# Designing a nanobody against fungal prefoldin subunit 6

A phenylalanine sits on a helix of fungal prefoldin subunit 6, amid valines, charged side chains and a neighbouring strand. This patch of the target, part of a chaperone complex, is where a nanobody is modelled to bind. All structures and effects described here are computational predictions assessed at the interface, not measurements.

Target sequence: MSAPSVDLQAASAEYQKLQLELANTIEGRQRLEAQLSENEAVKKEFEQLTQENTVYKLLGPVLVKQDQADAKANVNKRLEFIQSEIKRLEGQLKELQSKQEKKKQEVGF

Starting nanobody: DVQLVESGGGLVQPGGSLRLSCAASESPGGVPRVAWYRQGPGEQRELVAVIYLNEWLIYADSVKGRFTISRDNAKNMVYLLMSNLRPEDTAVYYCNRGGGRPWGQGTQVTVSS

In silico complex, binder last:
Amino acid sequence: MSAPSVDLQAASAEYQKLQLELANTIEGRQRLEAQLSENEAVKKEFEQLTQENTVYKLLGPVLVKQDQADAKANVNKRLEFIQSEIKRLEGQLKELQSKQEKKKQEVGF
Amino acid sequence: DVQLVESGGGLVQPGGSLRLSCAASESPGGVPRVAWYRQGPGEQRELVAVIYLNEWLIYADSVKGRFTISRDNAKNMVYLLMSNLRPEDTAVYYCNRGGGRPWGQGTQVTVSS
Repeated sequence: MSAPSVDLQAASAEYQKLQLELANTIEGRQRLEAQLSENEAVKKEFEQLTQENTVYKLLGPVLVKQDQADAKANVNKRLEFIQSEIKRLEGQLKELQSKQEKKKQEVGF
Repeated sequence: DVQLVESGGGLVQPGGSLRLSCAASESPGGVPRVAWYRQGPGEQRELVAVIYLNEWLIYADSVKGRFTISRDNAKNMVYLLMSNLRPEDTAVYYCNRGGGRPWGQGTQVTVSS
């Protein structure tokens, strides 16, 4: 016969909690990957600008004129930040997947 | 693939205003980059303005302060509001995603008295 119902309920709840954490982390990584793609496109555009083009940054309702060199540096810093955040989430996914596999073995899935 | 269709061109007097529309086919989350270009008679196509999904915008110096690019992601639309129009703004206007994608038919803007 199966284990006591209290033990099975607790194990099932913890497994479901891990599944939610995995899903949320995957969604967060997907959002960062979209931001990476967007900023990579901006970087590529900035590399082809001429002196007859002006870059603006939208801050709330206001357009703020940007020096092209400063704008390029800003985008590069943003790309570095996004890339480091993706690596952090990849580490989290690896840890959560390991915990999920251990919990799966404990409950006999 | 996402298709873009320009509209809203016409004949206007100098100093007038006109709003161009760029209708995008279905694109979940919005089109990441849309640029307006223009090509006058006997001229090369030139960049007018670029809008992204994030905070960055680009304008050609010849139109900054007079033209405003904007987007409505719910309707999959990008607009170019042209104010204080001049005869030198006369051109066929195109919207394009970039990346070597083909140009549409464009929309003619003529500024003349």

Numbering runs sequentially along each chain, without an antibody numbering scheme.

The starting binder relies mostly on CDR2. Its E55, L57 and Y59 form backbone hydrogen bonds with target L58, Y56 and T54, as neighbouring strands do in a sheet. Between them, binder W56 and I58 rest against the target's phenylalanine, F46, while binder R33 and Y52 engage target E45.

Each variant is built from and compared with the best design so far, called the reference. All substitutions are in the binder.

## What happens with R to K at position 33 and L to D at position 57?

The pair is predicted to destabilize the complex severely. In the reference, binder R33 in CDR1 forms a salt bridge with target E45, and binder L57 pairs with the backbone of target Y56. The variant cannot be placed reliably, so its contacts are unknown. Lysine keeps the charge with less reach, and aspartate generally suits strands poorly; either could be responsible.

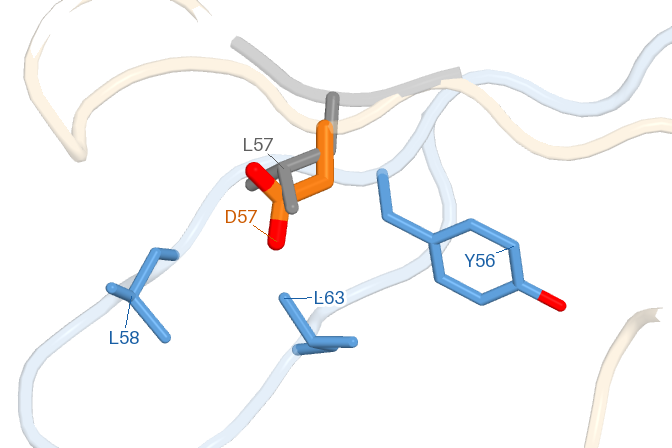
L to D at position 57 near target Y56, L58 and L63, with the old side chain gray, the new one orange and target residues blue. Here and below, any dashes link polar atoms that lie close in one sampled model; the text follows the consensus of the predictions, so the two can differ.

## How does V to M at position 31 fare?

This variant is predicted to bind more weakly. Neither valine nor methionine keeps a lasting contact with the target from this CDR1 position, so the contacts do not explain the loss.

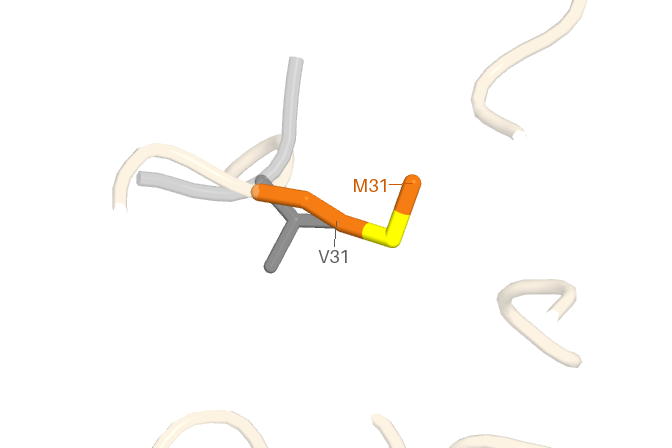
V to M at position 31, with no target residue close enough to draw.

## What does Y to I at position 59 do?

It is predicted to be very damaging. Isoleucine keeps the backbone bond to target T54 and still lies against target Y56, but binder K64 loses its hydrogen bond to T54. A short, branched side chain may be a poor replacement for tyrosine's broad, polar-tipped ring.

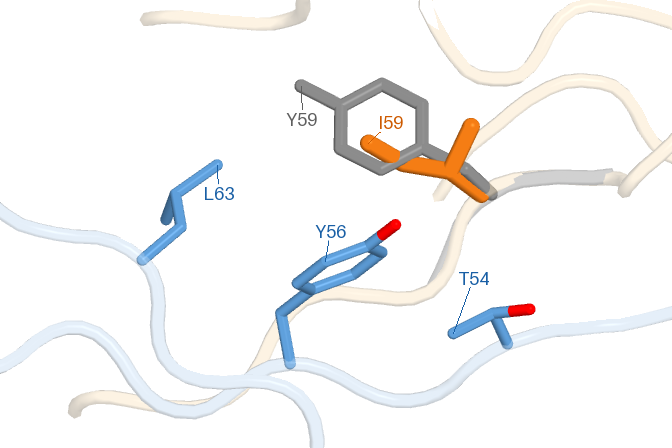
Y to I at position 59, with target T54, Y56 and L63.

## And Y to L at position 59?

Predicted binding is again much weaker. Leucine preserves the contacts with target T54 and Y56, and binder L57 gains one with target L58, yet the bond from binder K64 to T54 disappears here too. Both aliphatic replacements share that loss, suggesting that tyrosine helps organize its surroundings.

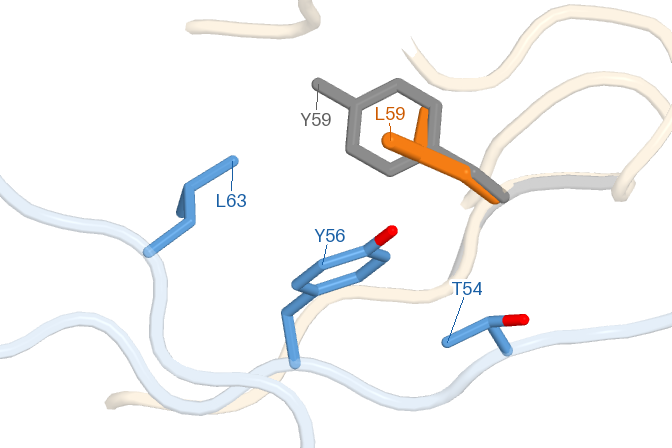
Y to L at position 59, beside target T54, Y56 and L63.

## What follows from W to K at position 56?

A large destabilization is predicted. Binder W56 nestles among target V42, F46, V55, K57, Q66, A71, N74 and V75, and with lysine there is no dependable bound arrangement. A flexible, charged chain probably cannot fill this largely hydrophobic pocket as the wide indole ring does.

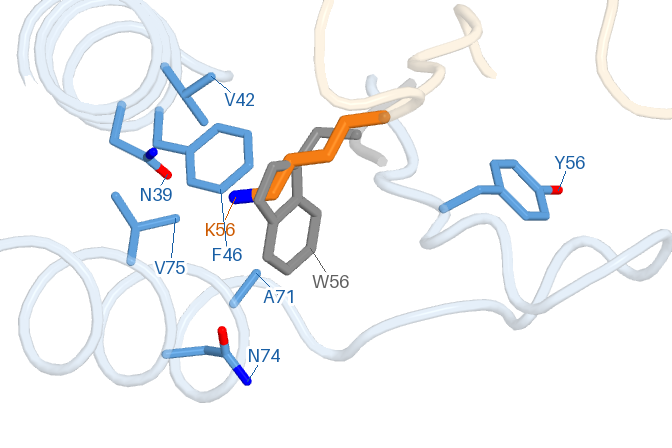
W to K at position 56, laid onto the earlier design's pose, with target residues including V42, F46 and V75.

## What is the effect of E to F at position 55?

The variant is predicted to bind more tightly and becomes the reference. Phenylalanine retains glutamate's contact with target K57 and its backbone bond to target L58, and adds packing against L58. Binder Y52 also gains a hydrogen bond to the backbone of target A41, and binder N54 a backbone hydrogen bond to K57. The benefit could come from the added packing, or from the loop settling differently once glutamate is gone.

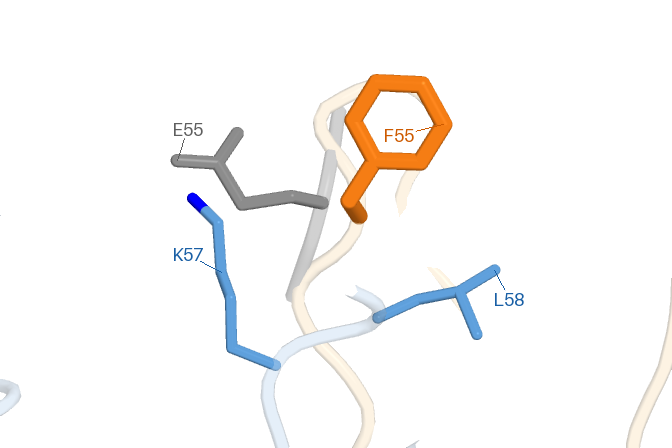
E to F at position 55, with target K57 and L58.

## What about I to V at position 58 with Y to F at position 59?

Together they are predicted to be highly damaging. Binder I58 reaches target E45, F46 and L49, whereas the smaller valine reaches only L49. Binder F59 keeps tyrosine's contacts, but binder V50 loses touch with target E45, and binder Y52 with target A41. Thinner packing on the helix is a plausible cause, though the missing tyrosine hydroxyl may also matter.

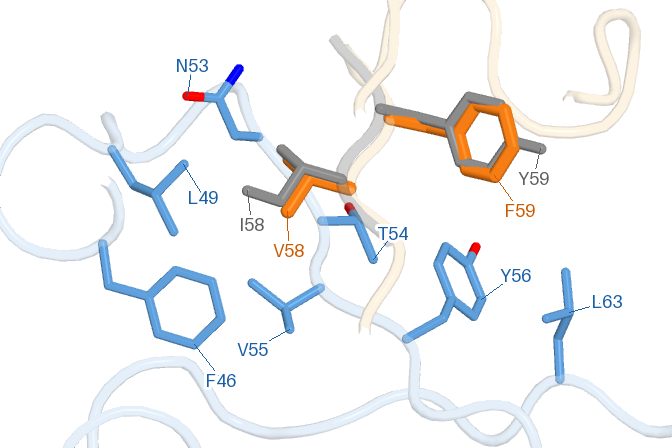
I to V at position 58 and Y to F at position 59, with target residues including F46, L49, T54 and Y56.

## How do Y to F at position 52 and F to G at position 55 fare?

This pair is predicted to stabilize the complex, and both substitutions enter the reference. Binder F52 still rests on target A41, V42 and E45, without tyrosine's hydrogen bonds to A41 and E45. Binder G55 gives up packing on target K57 and L58 but keeps the backbone bond, while binder I58 gains contact with target N53.

Neither the hydroxyl at 52 nor the ring at 55 appears essential. Glycine's flexibility may ease the strand pairing, but the two substitutions cannot be credited separately.

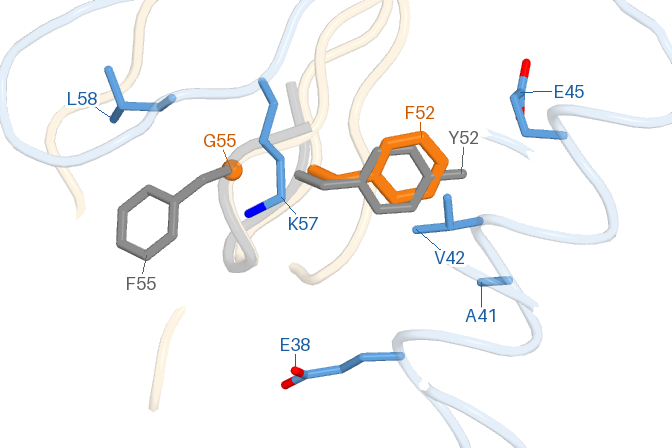
Y to F at position 52 and F to G at position 55, with target residues including A41, V42, E45, K57 and L58.

## What comes of N to A at position 54 and G to Y at position 99?

Predicted binding is about the same, so the reference stands. Alanine keeps the backbone hydrogen bond to target K57. In CDR3, where glycine has no steady contact, tyrosine hydrogen-bonds to the backbone of target A41 and leans on target K44. Binder P32 and L53 also pack against target E38, yet these additions bring no net gain.

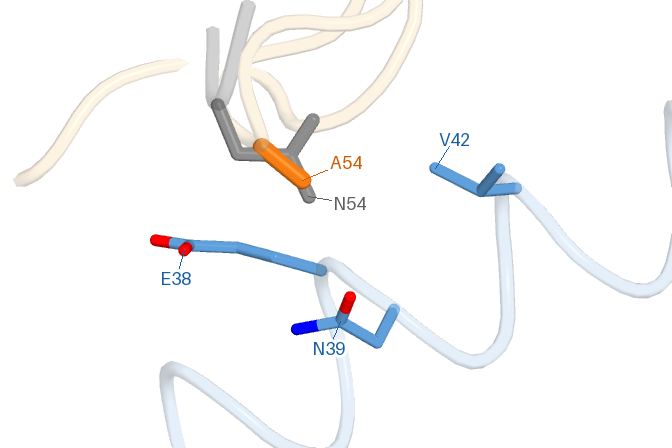
N to A at position 54, with target E38, N39 and V42.

## What does L to K at position 53 do?

It is predicted to be tolerated, without benefit, and is not kept. Leucine only grazes target E38, whereas lysine forms a salt bridge with it. The attraction may be offset by the cost of drawing both charges away from water.

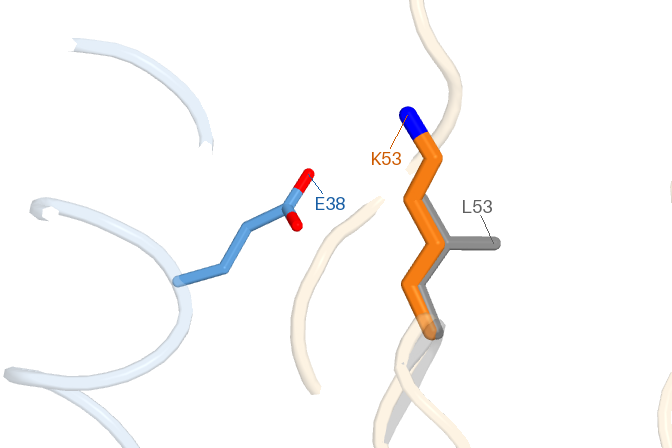
L to K at position 53, beside target E38.

## What happens with G to S at position 29 and N to A at position 54?

The modelled complex is about as stable as the reference, which stays. Binder position 29 has no lasting target contact either way. This time binder A54 trades the bond to target K57 for packing on target E38. Binder P32 and L53 also settle against E38, and P32 against target A41, again without evident reward.

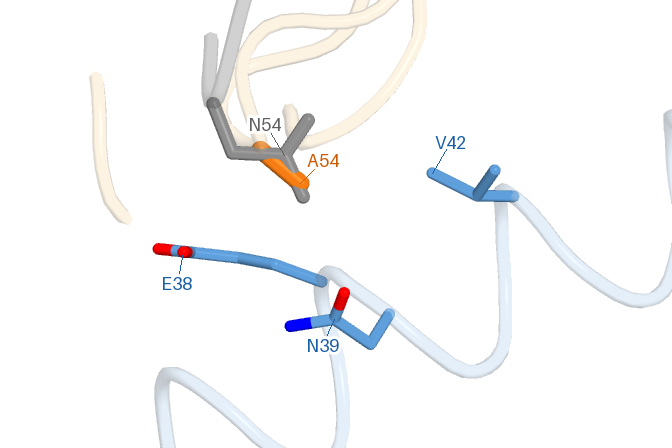
N to A at position 54, near target E38, N39 and V42.

## How about W to Y at position 56 with I to Y at position 58?

This variant is predicted to bind far more weakly. Binder W56 and I58 normally meet at target F46 and cover much of the surface around it; with two tyrosines, no trustworthy placement emerges. Tyrosine may underfill the tryptophan's pocket, crowd the isoleucine's, or both.

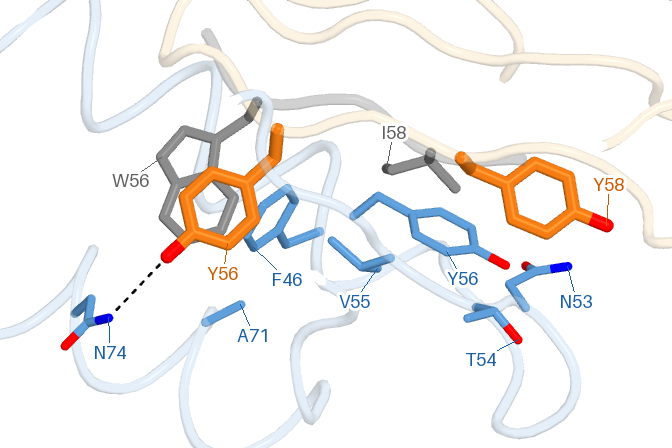
W to Y at position 56 and I to Y at position 58, with target residues including F46, N53, V55 and A71.

## What is the effect of G to D at position 98?

The prediction is neutral, and glycine stays. Neither residue holds a contact with the target, so the added CDR3 charge probably has little to act on.

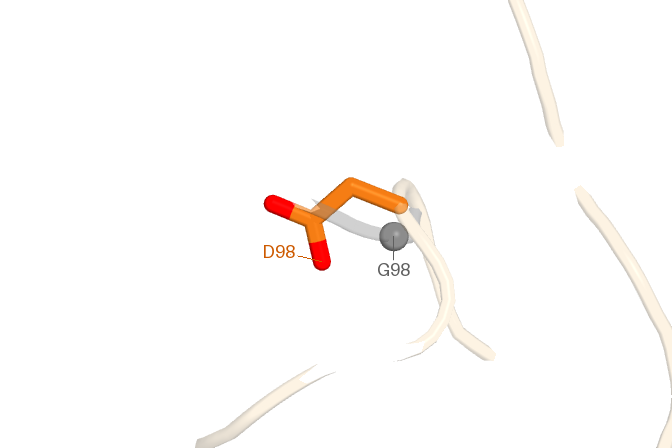
G to D at position 98, with no target residue near enough to show.

## What does G to Y at position 99 do on its own?

Predicted stability hardly changes, leaving the reference in place. Glycine makes no steady contact and tyrosine merely brushes target A41, which suggests that the ring finds no snug site.

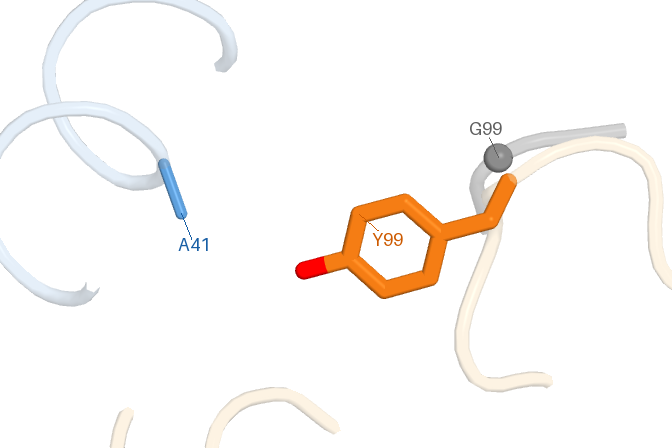
G to Y at position 99, with target A41.

## How do L to K at position 53 and G to Y at position 99 combine?

They are predicted to be tolerated but no more, and neither is adopted. Binder K53 again turns a glancing contact with target E38 into a salt bridge, and binder Y99 gains packing on target K44. Each is neutral alone, and combining them reveals no hidden cooperation.

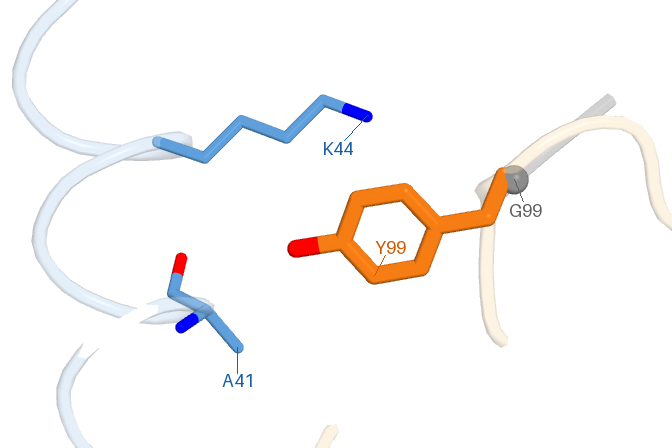
G to Y at position 99, with target A41 and K44.

## What follows from G to S at position 29 and G to D at position 100?

Binding is expected to stay level, so the reference is unchanged. Neither position engages the target steadily, before or after. Elsewhere, binder P32 meets target E38 and binder N54 hydrogen-bonds to target N39, to no apparent advantage.

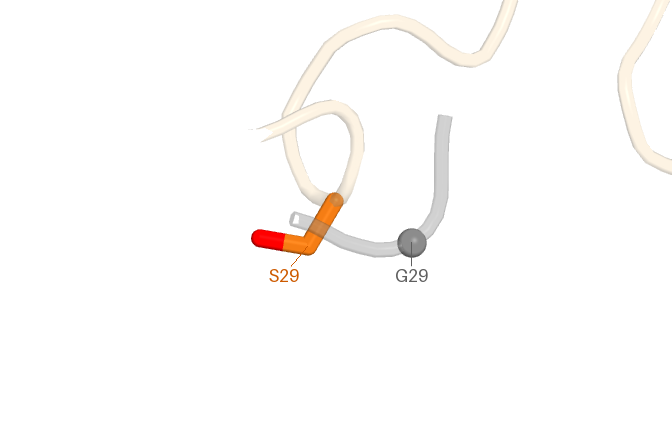
G to S at position 29, with no target residue within drawing range.

## And G to D at position 100 alone?

This too is predicted to be neutral and is set aside. Like glycine, aspartate forms no persistent target contact, echoing the result at binder position 98.

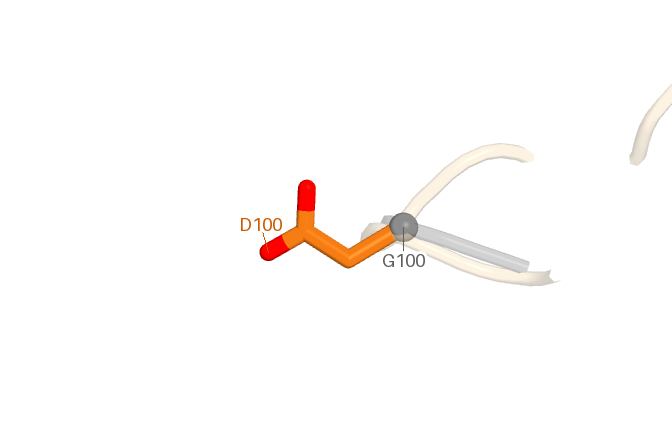
G to D at position 100, with no target residue close enough to appear.

## How does L to I at position 57 fare?

The substitution is predicted to be tolerated, with no gain, and leucine remains. Isoleucine keeps the backbone bond to target Y56 but loses leucine's packing on target L63. The backbone pairing may be what counts most here, and isoleucine is well suited to strands.

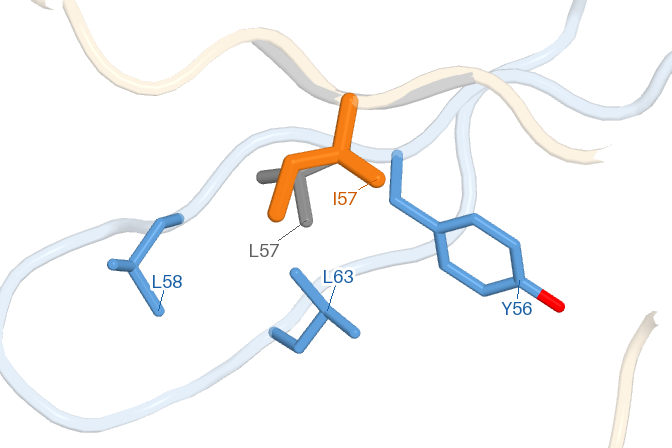
L to I at position 57, with target Y56, L58 and L63.

## What happens with W to S at position 56?

It is predicted to destabilize the complex greatly and is discarded. The variant has no reliable bound position. Small, polar serine would presumably leave empty the space that tryptophan fills among target V42, F46, V55 and V75.

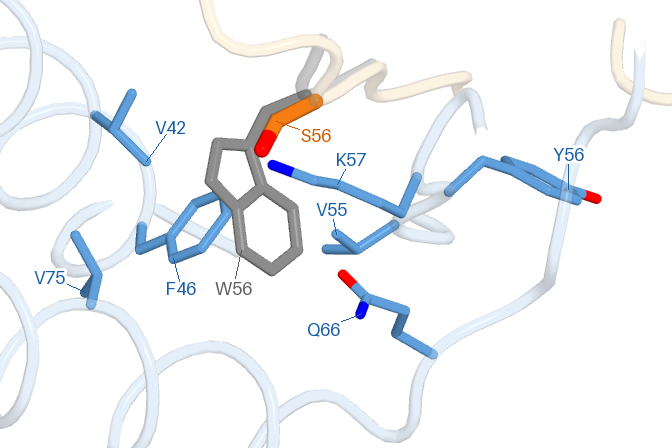
W to S at position 56, with target residues including V42, F46, V55 and V75.

## The final design: Y to F at position 52 and E to G at position 55

The best design carries these two substitutions, with position 55 reaching glycine by way of phenylalanine. Its interface is modelled with confidence, and it is predicted to bind much more tightly than the starting nanobody.

Final sequence: DVQLVESGGGLVQPGGSLRLSCAASESPGGVPRVAWYRQGPGEQRELVAVIFLNGWLIYADSVKGRFTISRDNAKNMVYLLMSNLRPEDTAVYYCNRGGGRPWGQGTQVTVSS

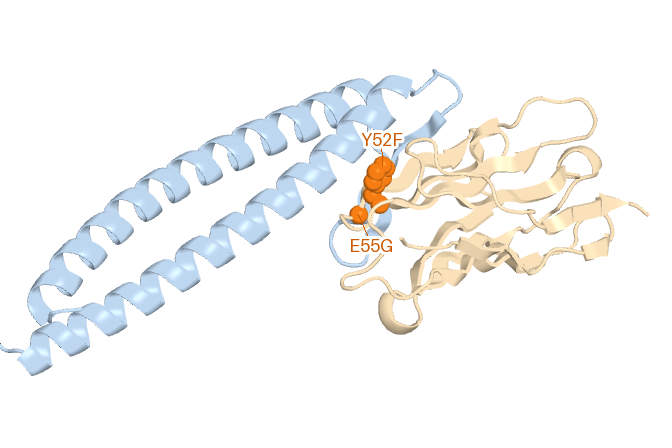
The whole final complex, with the target pale blue, the binder pale orange and side chains that differ from the start as orange spheres.

## What this target wants from a binder

The predictions favor a CDR2 that pairs its backbone with target T54, Y56 and L58 while setting hydrophobic side chains around target V42 and F46. Tryptophan at binder position 56 is central, and tyrosine at 59 is strongly preferred over isoleucine or leucine. Isoleucine at 58 looks worth keeping, although it is only ever changed alongside another residue.

Phenylalanine at binder position 52 and glycine at 55 are favored as a pair, and 57 accepts leucine or isoleucine. Around this core, the best model retains the salt bridge from binder R33 to target E45 and hydrogen bonds from binder framework residues D61 and K64 to target T54.

The predictions argue against small or charged residues at binder position 56, methionine at 31, and lysine at 33 combined with aspartate at 57. They are indifferent to the CDR3 substitutions tried and to extra contacts with target E38 or K44, so preserving the paired strand and its hydrophobic packing comes first.